# Side-chain replacements in a minibinder for GTP cyclohydrolase 1 feedback regulatory protein

The target is a metazoan GTP cyclohydrolase 1 feedback regulatory protein.

Target sequence: MPYIIISVQIRTEHGPTFCGDKDSDVNLMCYLDAVKFQDVGQNFIEYRSPHPPRIIMDKLETVGYKVVSCAGCGQTVIWTLHKD

Starting binder sequence: SNLAEMAKAKRERAKRVARRLLRDPNLSPKERAQLERILRLAEEGKAEAVPREGPDGPEYLLQGSDEDGNYVEVDVSKHRPAVEAEQ

Predicted structure:
């Protein structure tokens, strides 16, 4: 299933937005202006884009994704998008 | 694919911009090291130039990472244009 998850810490107007996971399509991640990122103390790799989440969602909609859910947990906001 | 062609263009631009910025004689040692790291990543296809709106018009963020996710960025808005006043 072609899902992508994006997340931000709190409501940042300037990004960053975290996208996908280590298995994400590198060309899609490049389209989102995202590169691999592992923060200090983090034991996983994800992609990090400098864009705010609105721009990321606009780019994803252009290539056929739709937001199907949004959730907040602590300081994190998470969107799940799906492409048919 | 079109996405692959766009990715290639962003990587080639990262090399050009990093090389231009490295010609600035006023770079601090830290700034020079970051730009040299970006250039090495770009030569490996692991860095890209991200266009962004700057206060004086269009500019770039250079970003890259190695295979382990070790990230580096250079905000081009903090550097003067490649045209230097004393040259």
């Amino acid at each position: 299933m072609p899902y992508i998850i994006i997340s931000v810490q709190i409501r940042t107007e300037h990004g960053p937005t975290f996208c996908g996971d280590k298995d994400s399509d590198v060309n899609l991640m490049c389209y989102l202006d995202a590169v691999k990122f592992q923060d200090v103390g983090q034991n996983f790799i994800e992609y990090r884009s400098p864009h705010p989440p609105r721009i990321i969602m606009d780019k994803l909609e252009t290539v056929g994704y739709k937001v199907v859910s949004c959730a907040g947990c602590g300081q994190t906001v998470i969107w799940t998008l799906h492409k048919d | 694919s079109n996405l692959a062609e766009m990715a290639k263009a962003k990587r080639e631009r990262a090399k050009r911009v990093a090389r231009r910025l490295l010609r600035d004689p006023n770079l601090s040692p830290k700034e020079r090291a970051q730009l040299e790291r970006i250039l090495r990543l770009a030569e490996e296809g692991k860095a890209e130039a991200v266009p962004r709106e700057g206060p004086d018009g269009p500019e770039y963020l250079l970003q890259g990472s190695d295979e382990d996710g070790n990230y580096v960025e250079v905000d081009v808005s903090k550097h003067r244009p490649a045209v230097e006043a004393e040259q």

All structures and effects described here are computed predictions, and none has been confirmed by experiment.

## 1. Ala4 to Met and Gln63 to Ser

Compared with the baseline, which is the starting binder, the mutant carrying Ala4 to Met and Gln63 to Ser shows a large loss of predicted affinity. Ala4, in the binder's first helix, only grazes target Asn27. Gln63, in the second strand, hydrogen-bonds to the backbone of target Asp33 and lies against target Val35. Serine may be too short to fill that space, but the mutant cannot be placed reliably and either replacement could be responsible. Both are dropped.

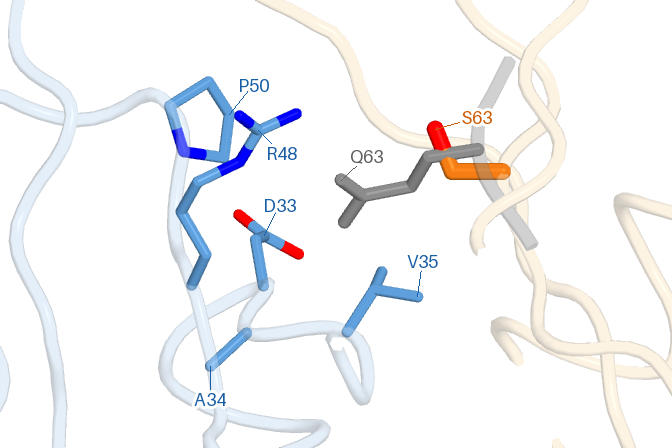
Gln63 to Ser near target Asp33, Val35 and Pro50, with the old side chain in gray, the new one in orange and target residues in blue. Only one of the repeated predictions is pictured each time, with dashes for its possible hydrogen bonds; a bond that most other predictions lack is treated as absent in the text.

## 2. Ala4 to Ile

Replacing Ala4 with Ile leaves the binder predicted to bind about as well as the baseline. The larger side chain turns a glancing touch on target Asn27 into real packing, while binder Leu3 loses its contact with that same residue. One contact seems simply to substitute for the other. The baseline keeps Ala4.

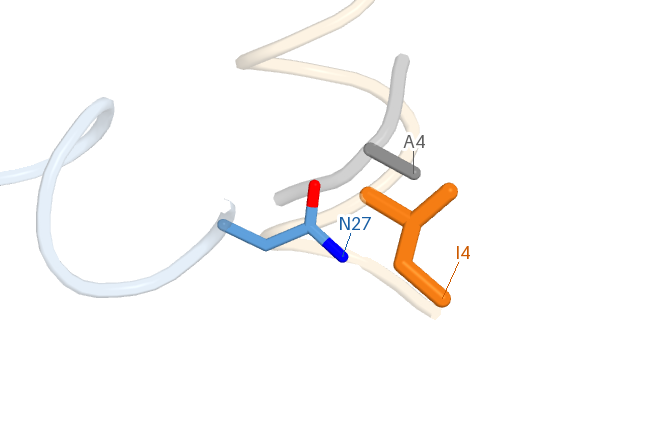
Ala4 to Ile beside target Asn27.

## 3. Asp68 to Asn

The predicted effect of Asp68 to Asn on binding, judged against the baseline, is roughly neutral. Asp68 sits in a binder loop and just brushes target Gln38 and Ile45, whereas Asn brushes only Gln38. The replacement removes a charge while preserving shape, so that charge probably matters little at this edge of the interface. Asp68 stays.

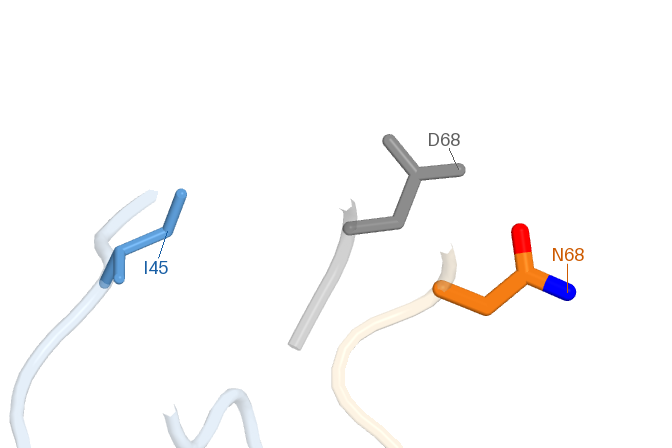
Asp68 to Asn near target Ile45.

## 4. Ser65 to Asp

What Ser65 to Asp does is sharply reduce predicted binding. In the baseline, this second-strand serine rests against target Lys36 and hydrogen-bonds to its backbone. An acid near a lysine might look attractive, but a carboxylate is bulkier than a hydroxyl, costly to strip of water and normally unable to donate a hydrogen bond. That mismatch is a plausible cause, although the mutant has no trustworthy pose to confirm it. Ser65 is retained.

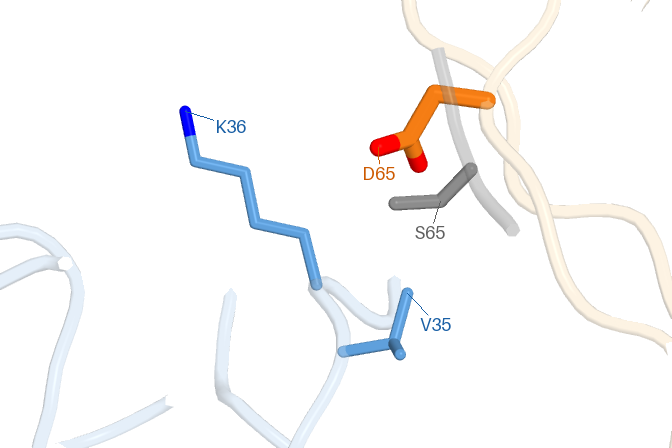
Ser65 to Asp beside target Val35 and Lys36.

## 5. Lys10 to Trp and Glu73 to Phe

Relative to the baseline, the mutant with Lys10 to Trp and Glu73 to Phe shows a steep fall in predicted affinity. Lys10, in the first helix, forms a salt bridge with target Asp33, lies against target Cys30 and hydrogen-bonds to its backbone. Glu73, in the third strand, has only marginal contact with target Arg48. Aromatic rings remove both charges and add bulk. No dependable pose emerges, the two effects cannot be separated, and neither replacement is kept.

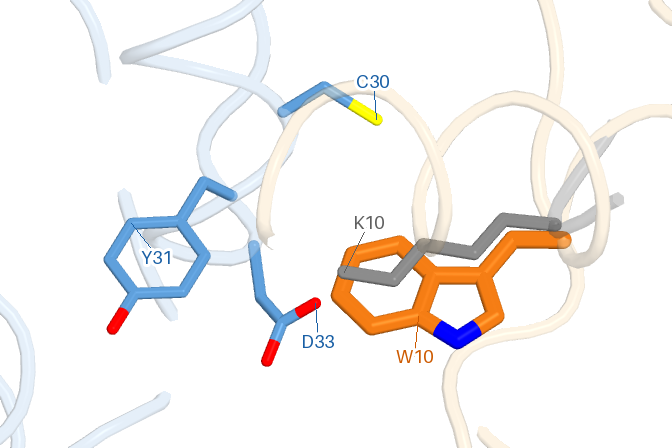
Lys10 to Trp, overlaid on the baseline pose, with target Cys30, Tyr31 and Asp33.

## 6. Glu48 to Arg

With Glu48 changed to Arg, the binder is predicted to bind worse than the baseline. Glu48, in the first strand, touches target Val35 and holds its negative charge close to target Asp33. Reversing the charge could in principle create a salt bridge, yet the mutant's placement is uncertain. Perhaps the long arginine fits poorly here, or sits too near binder Lys10, which already pairs with Asp33. The baseline is unchanged.

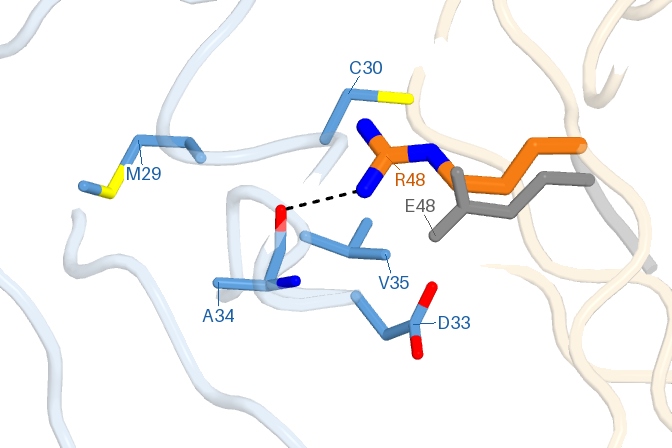
Glu48 to Arg near target Cys30, Asp33 and Val35.

## 7. Leu3 to Ala and Gln63 to Glu

The effect of Leu3 to Ala together with Gln63 to Glu is a large reduction in predicted binding. Leu3, early in the first helix, nestles against target Asn27 and Tyr31, and alanine offers much less surface for that. Glutamate preserves the shape of Gln63 but brings a negative charge close to target Asp33. Either could do harm, and the modelled complex is too uncertain to say more. Both replacements are discarded.

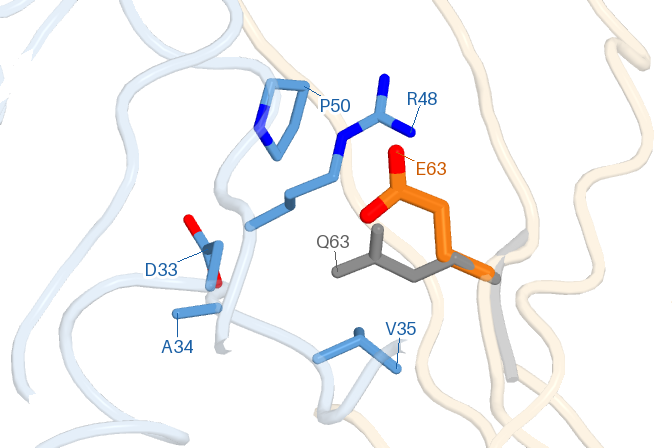
Gln63 to Glu near target Asp33, Val35, Arg48 and Pro50.

## 8. Ala7 to Arg and Gly69 to Asp

Combining Ala7 to Arg with Gly69 to Asp lowers predicted binding. Ala7, in the first helix, sits against target Cys30, while Gly69, in the third strand, makes a backbone-to-backbone hydrogen bond with target Gln38. Both small residues become larger and charged, which may crowd places where the chains approach closely. With no reliable pose and no single mutants, this remains an inference. Neither is carried forward.

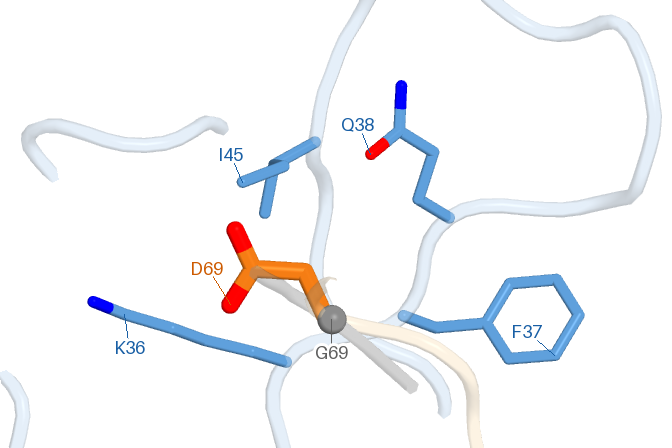
Gly69 to Asp, overlaid on the baseline pose, with target Lys36, Phe37, Gln38 and Ile45.

## 9. Glu48 to Val

In comparison to the baseline, the mutant carrying Glu48 to Val shows a gain in predicted affinity. Valine removes the like-charge pairing with target Asp33 and rests against that residue, giving up the contact with target Val35. Since arginine also removes the negative charge but fares worse, a compact, neutral side chain suited to a strand seems to be what helps.

Contacts shift elsewhere too. Binder Ala7 now meets target Asn27, binder Arg11 hydrogen-bonds to Asn27, and binder Lys10 reaches target Tyr31. Lys10 loses its hydrogen bond to the target Cys30 backbone, and binder Tyr71 loses its packing against target Arg48. This mutant becomes the baseline.

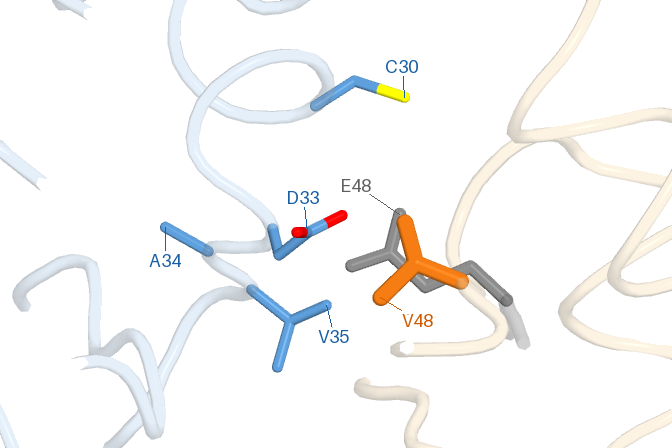
Glu48 to Val near target Cys30, Asp33 and Val35.

## 10. Ala4 to Asn and Leu61 to Glu

Replacing Ala4 with Asn and Leu61 with Glu makes the binder far weaker in prediction. Ala4 hardly engages target Asn27, whereas Leu61, in the second strand, lies against target Pro50. A carboxylate is a poor partner for a nonpolar proline ring, making Glu61 a reasonable suspect. However, the mutant finds no convincing pose, and Asn, which is unfavorable in helices, may contribute. Both are dropped.

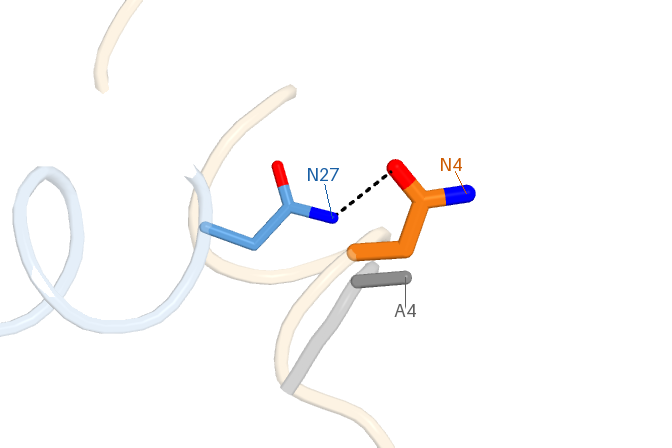
Ala4 to Asn beside target Asn27.

## 11. Val50 to Leu and Val72 to Ser

Judged against the baseline, the effect of Val50 to Leu with Val72 to Ser is a reduction in predicted binding. In the binder's first strand, Leu50 preserves valine's contacts with target Asp33 and Pro50 and adds target His51. Meanwhile, binder Leu61 loses target Pro50 and binder Gln63 loses target Val35, so the extra bulk may displace neighboring contacts. Position 72 has no consistent target contact either way, though serine could weaken the third strand. The baseline keeps both valines.

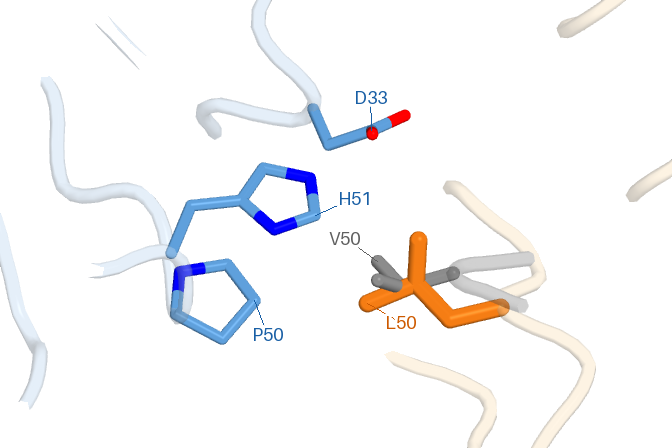
Val50 to Leu with target Asp33, Pro50 and His51.

## 12. Ala7 to Leu and Gln63 to Val

Together, Ala7 to Leu and Gln63 to Val greatly reduce predicted binding. In the baseline, Ala7 fits against target Asn27 and Cys30, and Gln63 touches target Val35 and Pro50 while hydrogen-bonding to the target Asp33 backbone. Leucine may be too large for the first site, or valine too short for the second. The mutant's position is unresolved and neither replacement is isolated, so both are set aside.

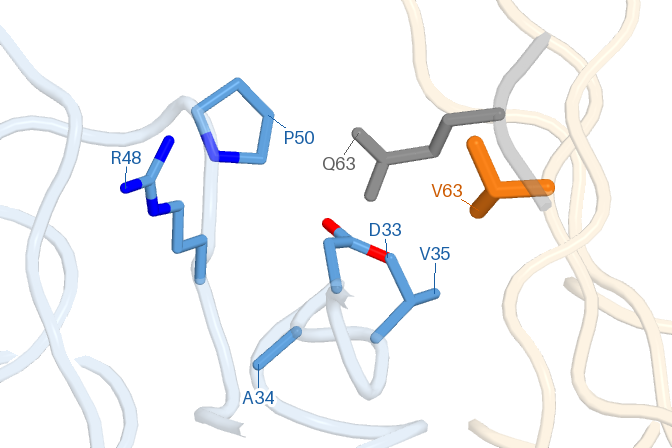
Gln63 to Val near target Asp33, Val35 and Pro50.

## 13. Lys10 to Gln and Leu61 to Phe

Against the baseline, the mutant bearing Lys10 to Gln and Leu61 to Phe shows a large drop in predicted affinity. Lys10 lies along target Cys30 and Tyr31 and pairs with target Asp33. Glutamine would relieve its like-charge proximity to target Lys59 but forfeit the salt bridge. Phenylalanine keeps position 61 hydrophobic, yet may fit target Pro50 less well. No credible pose is available to distinguish these explanations, and neither replacement is kept.

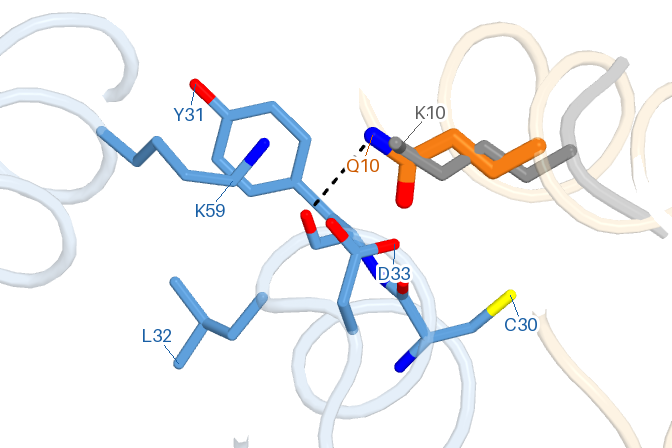
Lys10 to Gln with target Cys30, Tyr31, Asp33 and Lys59.

## 14. Glu67 to Arg

Changing Glu67 to Arg yields a binder predicted to bind worse than the baseline. This loop glutamate forms a salt bridge with target Lys36, whereas arginine makes no lasting target contact. Swapping an attractive charge for a repulsive one near the lysine is the likely explanation. Glu67 remains in the baseline.

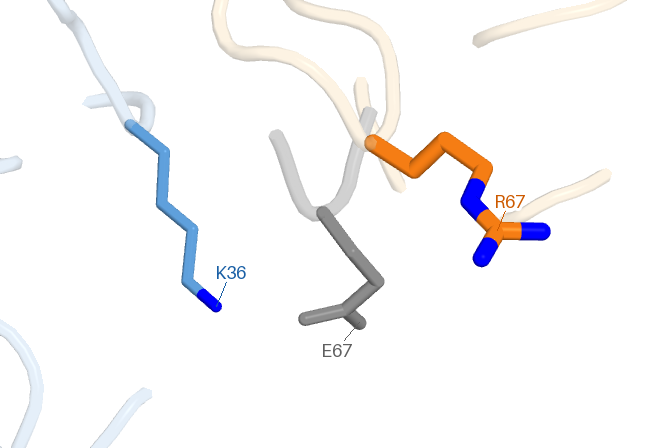
Glu67 to Arg near target Lys36.

## 15. Gln63 to Leu and Glu67 to Asp

The effect of Gln63 to Leu with Glu67 to Asp is an improvement in predicted binding. Leu63 gives up the hydrogen bond to the target Asp33 backbone but keeps contact with target Val35 and Pro50, nonpolar partners that suit it. The shorter Asp67 stays negative, though it loses the salt bridge and only skims target Lys36 and Ile45.

Neither polar interaction is therefore indispensable in this combination. Leucine may offer a hydrophobic reach that Ser, Glu and Val lack, but every replacement at position 63 comes with a partner, so the credit belongs to the pair. Both enter the baseline.

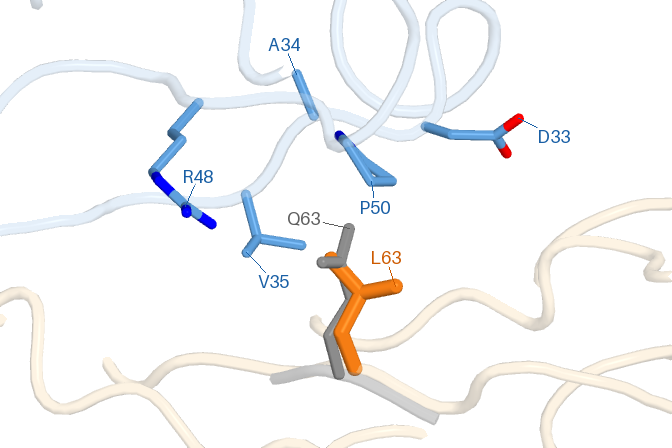
Gln63 to Leu near target Asp33, Val35 and Pro50.

## 16. Leu3 to Tyr and Pro51 to Val

What Leu3 to Tyr and Pro51 to Val do together is boost predicted binding. Tyr3 retains leucine's contacts with target Asn27, Leu28 and Tyr31, extends to target Val63 and hydrogen-bonds to target Asp25. A ring tipped with a hydroxyl seems well matched to this mixed surface. In the first strand, Val51 grazes target His51, where proline has no steady contact, and may also favor the strand conformation.

Elsewhere, binder Glu73 gains a salt bridge with target Arg48, while binder Arg11 loses contact with target Cys30. The contributions cannot be separated, and both replacements are kept.

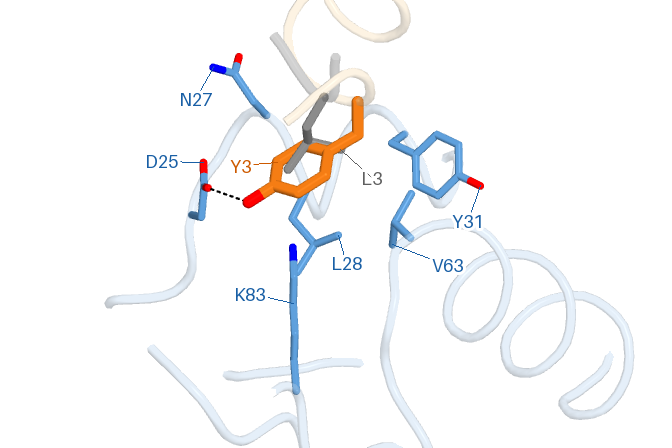
Leu3 to Tyr with target Asp25, Asn27, Leu28, Tyr31 and Val63.

## The resulting binder

The best design overall carries Leu3 to Tyr, Glu48 to Val, Pro51 to Val, Gln63 to Leu and Glu67 to Asp. It is predicted to bind far better than the starting binder, with a confidently modelled interface.

Final binder sequence: SNYAEMAKAKRERAKRVARRLLRDPNLSPKERAQLERILRLAEEGKAVAVVREGPDGPEYLLLGSDDDGNYVEVDVSKHRPAVEAEQ

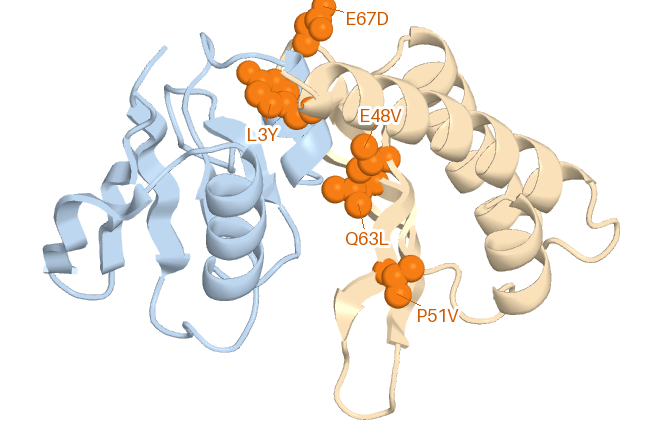
The final complex, with the target in pale blue, the binder in pale orange and side chains that differ from the start as orange spheres.

## What the predictions favor for this target

Along the target helix containing Asn27 to Tyr31, the predictions favor a large side chain at binder position 3, with tyrosine also reaching target Asp25. Binder Met6 covers target Tyr31, a small Ala7 sits against Cys30, Arg11 hydrogen-bonds to Asn27, and a positive Lys10 pairs with Asp33.

Around target Asp33, Val35 and Pro50, they favor aliphatic side chains on the binder's strands: valine at 48 and 50, and leucine at 61 and 63. Along target Lys36 to Gln38, the best design retains small residues, Ser65 and Gly69, that hydrogen-bond to the backbone. Binder Tyr71 covers target Val35 and Phe37 and joins Glu73 in engaging target Arg48.

The clearest things to avoid, from single replacements, are Glu or Arg at binder position 48, Asp at 65 and Arg at 67. Paired replacements suggest more tentatively against shrinking Leu3, enlarging Ala7, Val50 or Gly69, removing the charge of Lys10, replacing Leu61, or putting a short or acidic residue at 63. Ile at 4 and Asn at 68 are tolerated without predicted benefit.